# Tuning a nanobody against a DUF1883 protein

The target is a DUF1883 domain-containing protein from Enterobacteriaceae, or possibly one domain of it: MKIKYKHLSVYLYQGDTVEISFRFKTNIYLMNSREFMALQAGMHPAGKNGQFTHSPARLIAPASGNWHIVMFGGDDPADARQMVKVIPKRK

The binder starts as this nanobody (VHH) of 117 residues: QLQLVESGGGLVQAGGSLRLSCTASGSADNMGWFRQGPGKEREFVAVINVREGKQYYVDSVKGRFTISRDNAKNTLYLQMNSLKSEDTAVYYCAANRSSSDQNSVYWGKGTRVTVSS

Backbone model:
Amino acid sequence: MKIKYKHLSVYLYQGDTVEISFRFKTNIYLMNSREFMALQAGMHPAGKNGQFTHSPARLIAPASGNWHIVMFGGDDPADARQMVKVIPKRK
Amino acid sequence: QLQLVESGGGLVQAGGSLRLSCTASGSADNMGWFRQGPGKEREFVAVINVREGKQYYVDSVKGRFTISRDNAKNTLYLQMNSLKSEDTAVYYCAANRSSSDQNSVYWGKGTRVTVSS
């Protein structure tokens, strides 16, 4: 049985911060392509994660590449991109 | 609807090689291989990100299996070298899309690989 989640795909450079703003407690994963496809195949969620009760949440990209931000519980916006901001490692 | 058609399975002796193919009816964001051995649950084998070309493998196949893709033919390959009896399984092609339908995974029917000692 599938667990409902919100998802967006984003390219990140190693060390970039993904900042997620939310109103309700949210469990957030930053998944690579393997982890996301395994989730879609019905396996347990894996990847860099945290359960966050205080907004904003911050996760740091461990490598450059395409990443999947997956959020369980919490807010249900019409567009999940409204919750997410990318902060480059160094400006 | 994305359709996936696998081929290339068969019987091979330990230490041998096989190449699996999977042709997709349309585009996908990621394509990969899963397998299900006798009496086991389906497990991840390999995935390739179509745009980046980045490859991921389960540890037990690293150095022996190579995933690749021919963009012109919309075809995914799995080159399996140094095969072991524990590689015996039905191999499933899988693909996902960034669609409004929860980015569903599409599955092929599977192709059987049997590795004899």

The site on the target includes a helix bearing Ser33, Arg34, Phe36, Met37, Ala38, Gln40 and Ala41. Strands contribute His7, Ser9, Tyr11, Gly65, Asn66 and His68, and loops add Tyr5, Asn32, Met43, Ala63 and Ser64. Numbering runs sequentially along each chain, without an antibody scheme.

Every structure and binding outcome here is a computed prediction, with no experiment behind it. All changes are to the binder, and each design is made from the running best and compared with it. At first that is the starting nanobody, which cannot be placed reliably on the target.

## 1. Position 49

Asparagine 49, whose contacts are unknown, changes to aspartate. The design ranks higher and becomes the running best. Asp49 hydrogen-bonds to target Ser33 and Asn66. A carboxylate accepts hydrogen bonds more strongly than an amide, which may help it anchor the nanobody.

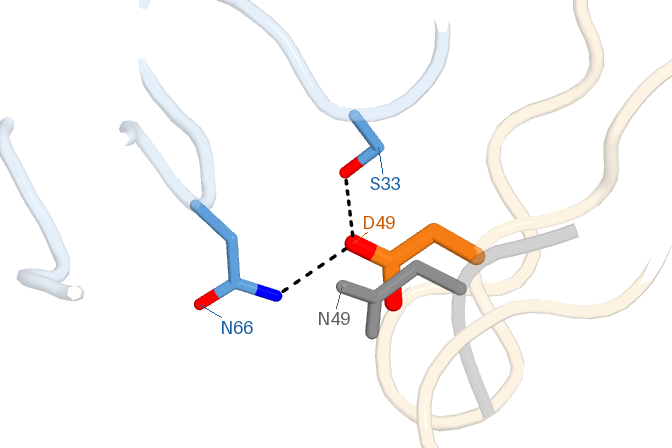
Asparagine 49 to aspartate beside target Ser33 and Asn66, with the old side chain gray, the new one orange and target residues blue. The close-ups each come from a single predicted structure, whose polar contacts are dashed; the text follows the consensus of the predictions, so the two can differ.

## 2. Positions 96 and 103

Asparagine 96 changes to tyrosine and asparagine 103 to glycine. Asn96 rests against target Met37 and hydrogen-bonds to Gln40, while Asn103 only grazes Lys2, Tyr5 and Gln40. The pair ranks lower and is dropped. No dependable placement emerges, and neither change can be singled out.

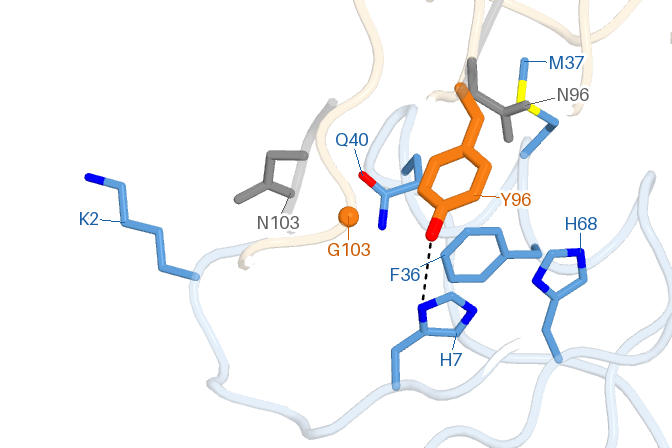
Asparagine 96 to tyrosine and asparagine 103 to glycine, with target Lys2, Met37 and Gln40.

## 3. Position 49

Aspartate 49, the partner of target Ser33 and Asn66, changes to serine. This is a predicted loss, so aspartate stays. The binding position becomes uncertain, perhaps because serine is too short to bridge both partners.

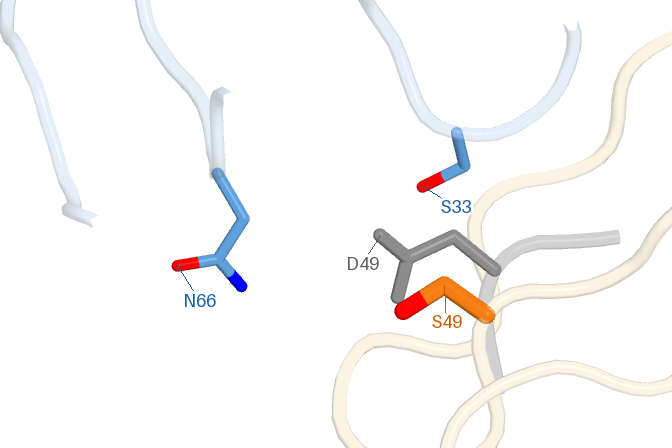
Aspartate 49 to serine, with target Ser33 and Asn66.

## 4. Position 52

Glutamate 52 changes to aspartate. Glu52 lies against target Tyr11 and Gly65 and hydrogen-bonds to the Asn66 backbone. The design is predicted to bind better and is carried forward.

Asp52 keeps the backbone bond and adds one to the Asn66 side chain. Binder Val47 now meets target Arg34, binder Arg51 meets Asn66, and binder Lys54 bonds to the target's Ser64 backbone. The same charge on a shorter side chain probably lets this loop sit more snugly.

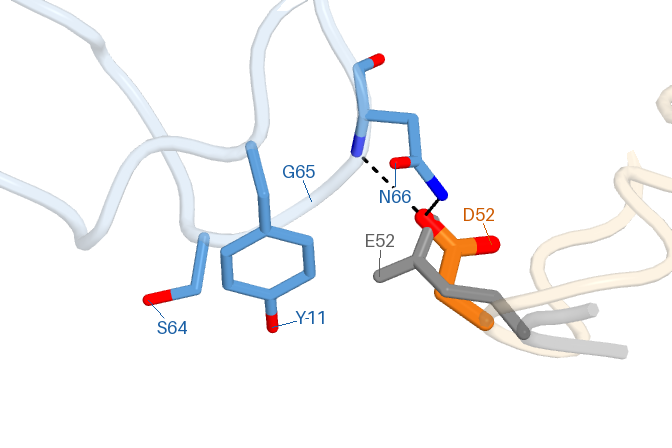
Glutamate 52 to aspartate, with target Tyr11, Ser64, Gly65 and Asn66.

## 5. Position 95

Alanine 95, which just brushes target Met37, changes to leucine. The ranking is essentially unchanged, and alanine stays. Leucine makes no firmer contact, and binder Asn96 stops packing against Met37, so the extra bulk seems to buy nothing.

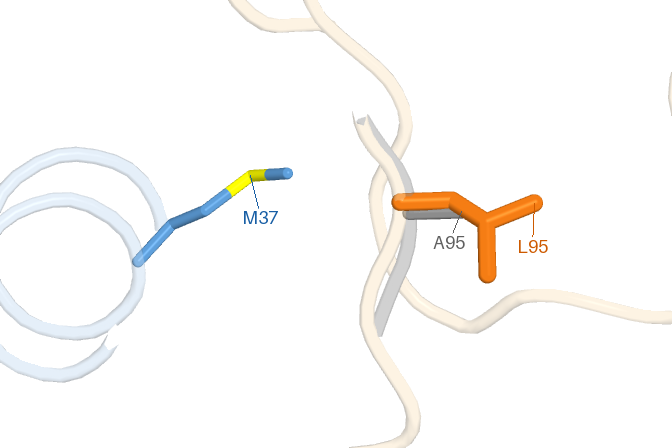
Alanine 95 to leucine, with target Met37.

## 6. Positions 30 and 49

Asparagine 30 changes to arginine and aspartate 49 to serine. Both old residues hydrogen-bond to target Ser33, and Asp49 also holds Asn66. A large predicted loss follows, and the pair is discarded. The nanobody has no clear placement, plausibly because both partners of Ser33 are replaced at once.

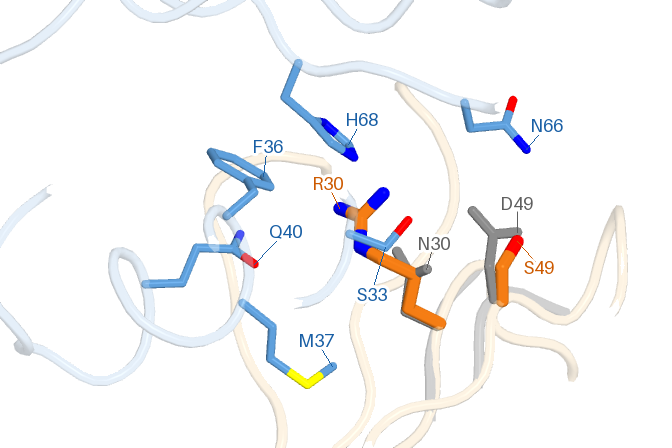
Asparagine 30 to arginine and aspartate 49 to serine, laid onto the earlier design's pose, with target Ser33 and Asn66.

## 7. Positions 49, 51 and 105

This design changes aspartate 49 to serine, arginine 51 to threonine and valine 105 to leucine. Asp49 bonds to target Ser33 and Asn66, Arg51 leans on Asn66, and Val105 touches target Gln40. It ranks about level, so the running best stands.

Ser49 loses both bonds and binder Asp52 loses its bond to the Asn66 side chain, though Thr51 still touches Asn66. Leu105 spreads across target Met37, Gln40 and Ala41. That wider packing may offset the lost bonds, but its effect is not isolated.

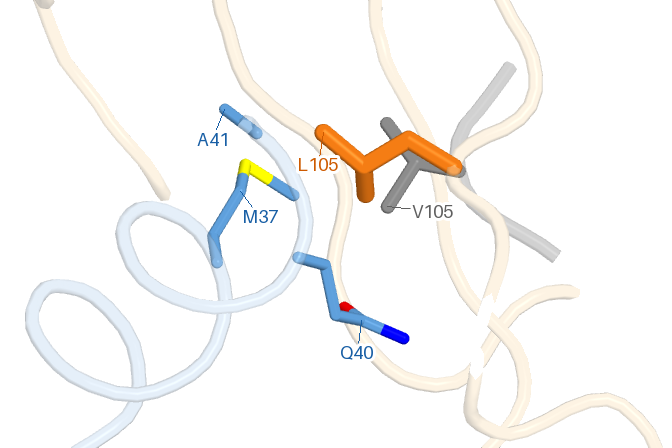
Valine 105 to leucine, with target Met37, Gln40 and Ala41.

## 8. Positions 49, 56 and 104

Aspartate 49 changes to arginine, tyrosine 56 to serine and serine 104 to glutamate. Asp49 holds target Ser33 and Asn66, Tyr56 covers target Asn32 and Arg34, and Ser104 hardly reaches Gln40. The design ranks far lower and is set aside. It cannot be positioned reliably; reversing a charge and removing an aromatic ring could both contribute.

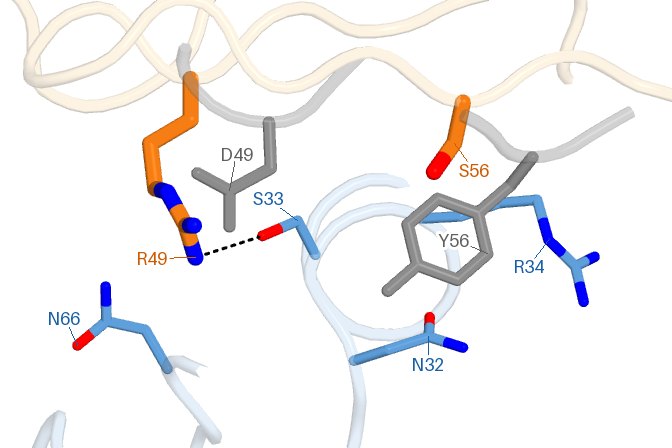
Aspartate 49 to arginine and tyrosine 56 to serine, with target Asn32, Ser33, Arg34 and Asn66.

## 9. Positions 54, 96 and 102

The changes are lysine 54 to serine, asparagine 96 to tyrosine and glutamine 102 to asparagine. Lys54 bonds to the target's Ser64 backbone, Asn96 engages target Met37 and Gln40, and Gln102 rests on target Tyr5. Predicted binding is much worse, and none is kept. With no trustworthy model of the complex, the cause stays open.

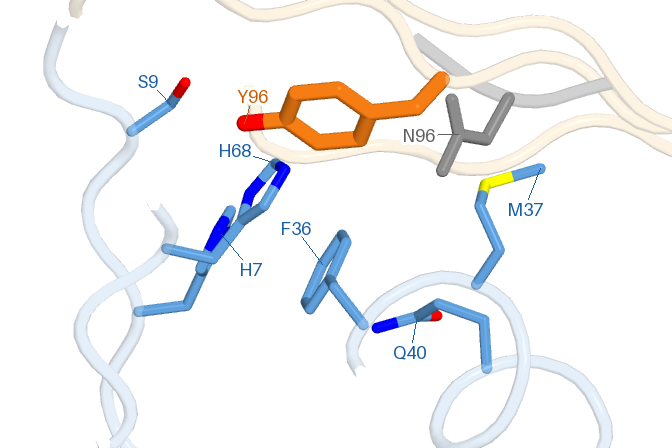
Asparagine 96 to tyrosine, with target Phe36, Met37 and Gln40.

## 10. Position 96

Asparagine 96 alone changes to tyrosine, replacing a side chain that touches target Met37 and bonds to Gln40. The design ranks lower, so asparagine remains. Tyr96 packs against target Phe36 instead, while binder Val47 and Gln102 lose their respective contacts with target Arg34 and Tyr5. The ring apparently does not repay what it displaces here.

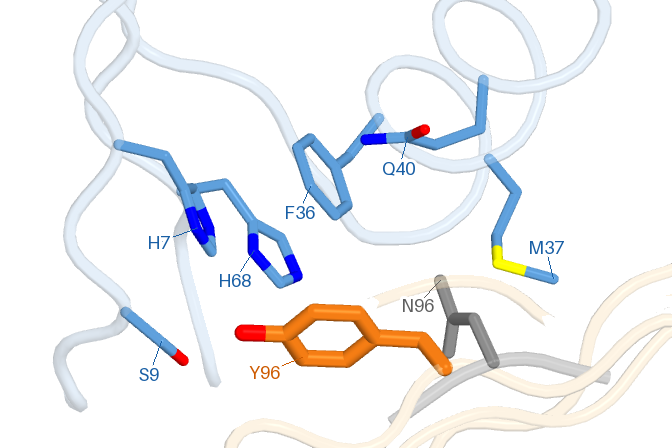
Asparagine 96 to tyrosine, with target His7, Phe36, Met37 and Gln40.

## 11. Positions 98 and 103

Serine 98 changes to asparagine and asparagine 103 to glycine. The Ser98 backbone bonds to target His7, while Asn103 has no lasting contact. The result is a predicted gain and a new running best.

Asn98 hydrogen-bonds to target Ser9 and lies against it and His68. The Gly103 backbone bonds to target Gln40. Asparagine's longer reach, glycine's flexibility or both may be responsible.

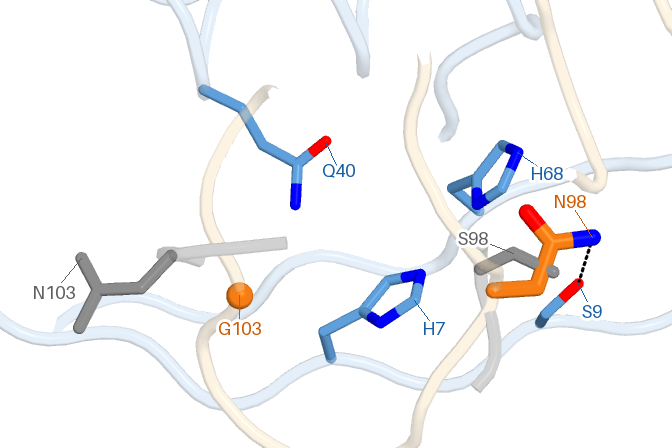
Serine 98 to asparagine and asparagine 103 to glycine, with target His7, Ser9, Gln40 and His68.

## 12. Position 100

Serine 100, in faint contact with target His7, changes to tyrosine. The design is predicted to bind worse and is dropped. Tyr100 makes a backbone-to-backbone bond with His7 and touches target Leu8 and Arg81, and binder Arg51 gains a bond to Asn66. However, binder Asp49 and Asn98 lose packing against Ser33 and His68 respectively, which suggests that the new contacts displace more useful ones.

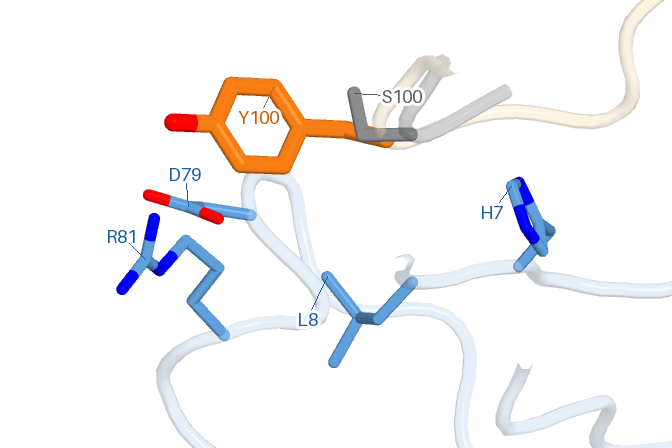
Serine 100 to tyrosine, with target His7, Leu8 and Arg81.

## 13. Position 102

Glutamine 102, now without a consistent target partner, changes to isoleucine. This ranks lower, and glutamine stays. Ile102 only skims target Tyr5, so the contacts do not explain the loss.

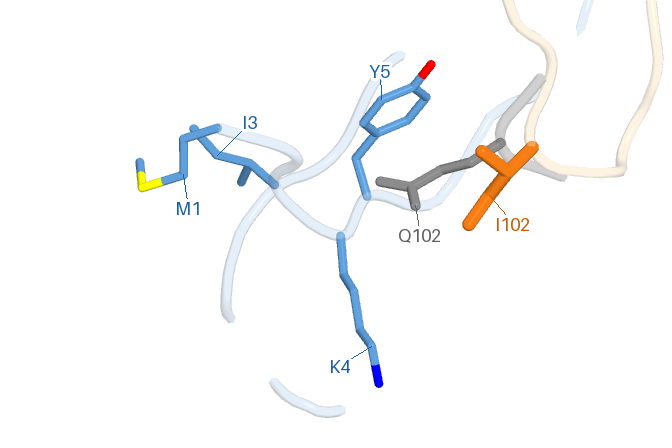
Glutamine 102 to isoleucine, with target Ile3, Lys4 and Tyr5.

## 14. Position 54

Lysine 54, bonded to the target's Ser64 backbone, changes to asparagine. Predicted binding holds about steady, and lysine is retained. Asn54 bonds to the same backbone, so a positive charge appears unnecessary.

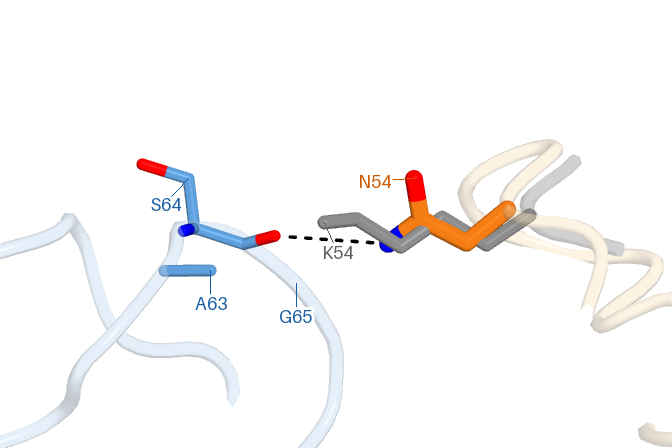
Lysine 54 to asparagine, with target Ala63, Ser64 and Gly65.

## 15. Position 96

Asparagine 96, still engaging target Met37 and Gln40, changes to tyrosine in a loop that now carries Asn98 and Gly103. The predicted loss is large, and the running best stands.

Tyr96 bonds to target His7 and packs against Phe36 and His68, leaving Met37 and Gln40. Binder Asn30 and Phe34 gain contacts, but binder Val47, Asp49 and Asn98 lose packing. The ring may be shifting the whole interface.

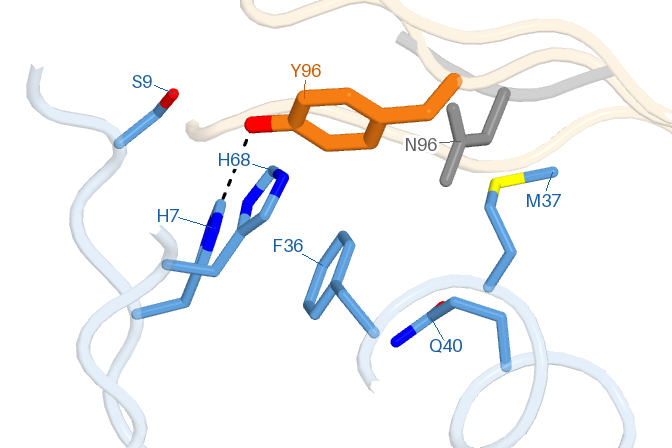
Asparagine 96 to tyrosine, with target His7, Phe36, Met37, Gln40 and His68.

## 16. Positions 96, 102 and 105

Asparagine 96 changes to tyrosine, glutamine 102 to isoleucine and valine 105 to leucine. Asn96 contacts target Met37 and Gln40, Val105 contacts Gln40 and Ala41, and Gln102 has no stable partner. The combination ranks lower and is not kept.

Tyr96 reaches target His7 and Phe36, Leu105 adds Met37, and Ile102 remains unengaged. Binder Asn98 loses its packing against Ser9 and His68, which together with the missing Asn96 bond may outweigh the additions.

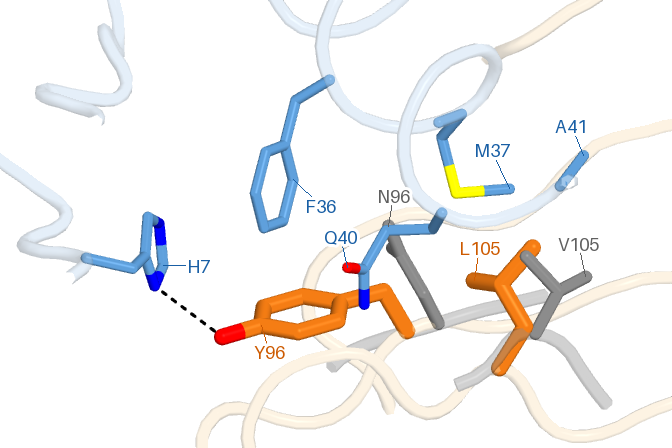
Asparagine 96 to tyrosine and valine 105 to leucine, with target His7, Phe36, Met37, Gln40 and Ala41.

## 17. Positions 30, 51 and 96

Asparagine 30 changes to isoleucine, arginine 51 to glycine and asparagine 96 to tyrosine. Asn30 bonds to target Ser33, Arg51 leans on Asn66, and Asn96 engages Met37 and Gln40. The design ranks higher and becomes the running best.

Ile30 packs against Ser33 and Met37, while Gly51 scarcely meets Asn66. Tyr96 bonds to target His7 and touches Phe36, this time while also covering Met37 and Gln40. In exchange, binder Asp52 loses its bond to the Asn66 side chain, binder Tyr57 its backbone bond to Arg34, and binder Asn98 its packing against Ser9. Since tyrosine alone is a predicted loss, Ile30, Gly51 or both probably help the ring fit, though the individual contributions are unknown.

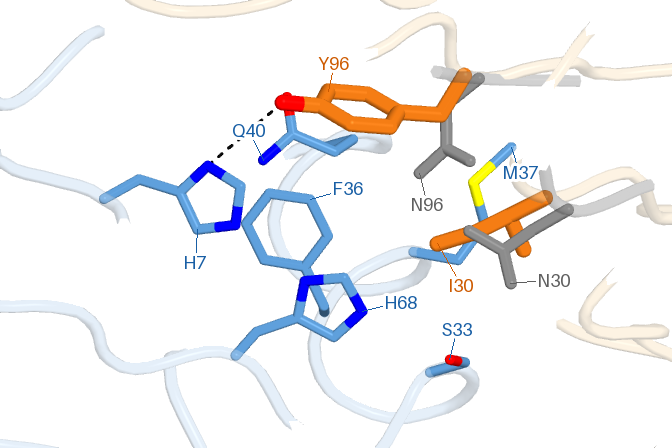
Asparagine 96 to tyrosine and asparagine 30 to isoleucine, with target His7, Ser33, Phe36, Met37 and Gln40.

## What the predictions favor

Design 17 is the overall best, carrying Ile30, Asp49, Gly51, Asp52, Tyr96, Asn98 and Gly103: QLQLVESGGGLVQAGGSLRLSCTASGSADIMGWFRQGPGKEREFVAVIDVGDGKQYYVDSVKGRFTISRDNAKNTLYLQMNSLKSEDTAVYYCAAYRNSSDQGSVYWGKGTRVTVSS

It ranks far higher than the start, with moderate confidence in its predicted interface.

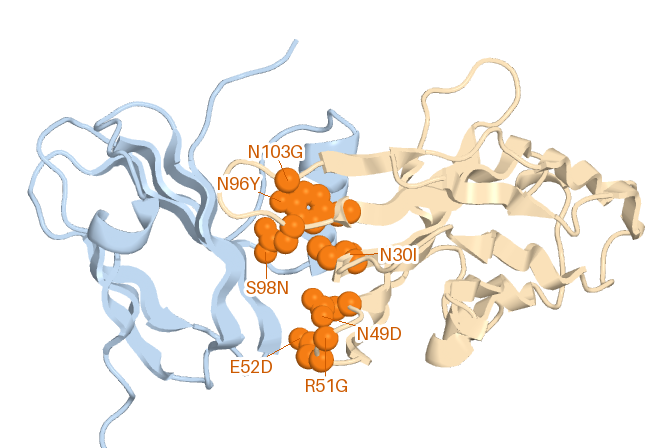
The final complex, with the target pale blue, the binder pale orange and side chains that differ from the start as orange spheres.

Around target Ser33 and Asn66, the predictions favor short hydrogen-bond acceptors, namely aspartates at binder positions 49 and 52. Either lysine or asparagine at 54 serves the target's Ser64 backbone. Binder Asn98 and Gly103, favored as a pair, reach target Ser9 and Gln40 when introduced, although the Gly103 bond is not among the final contacts.

Along the target helix, the modelled interface is largely hydrophobic and aromatic. Binder Ile30, Phe34 and Val47 surround Met37, binder Phe44 and Tyr56 lie against Arg34, and binder Val105 and Trp107 cover Gln40 and Ala41. None of these positions is tested alone. Position 96 does best when it contacts both Met37 and Gln40, as asparagine or as tyrosine accompanied by Ile30 and Gly51.

The predictions argue against tyrosine at 96 without those companions, tyrosine at 100 and isoleucine at 102. They also discourage giving up Asp49, whose replacement at best breaks even, and then only alongside other changes.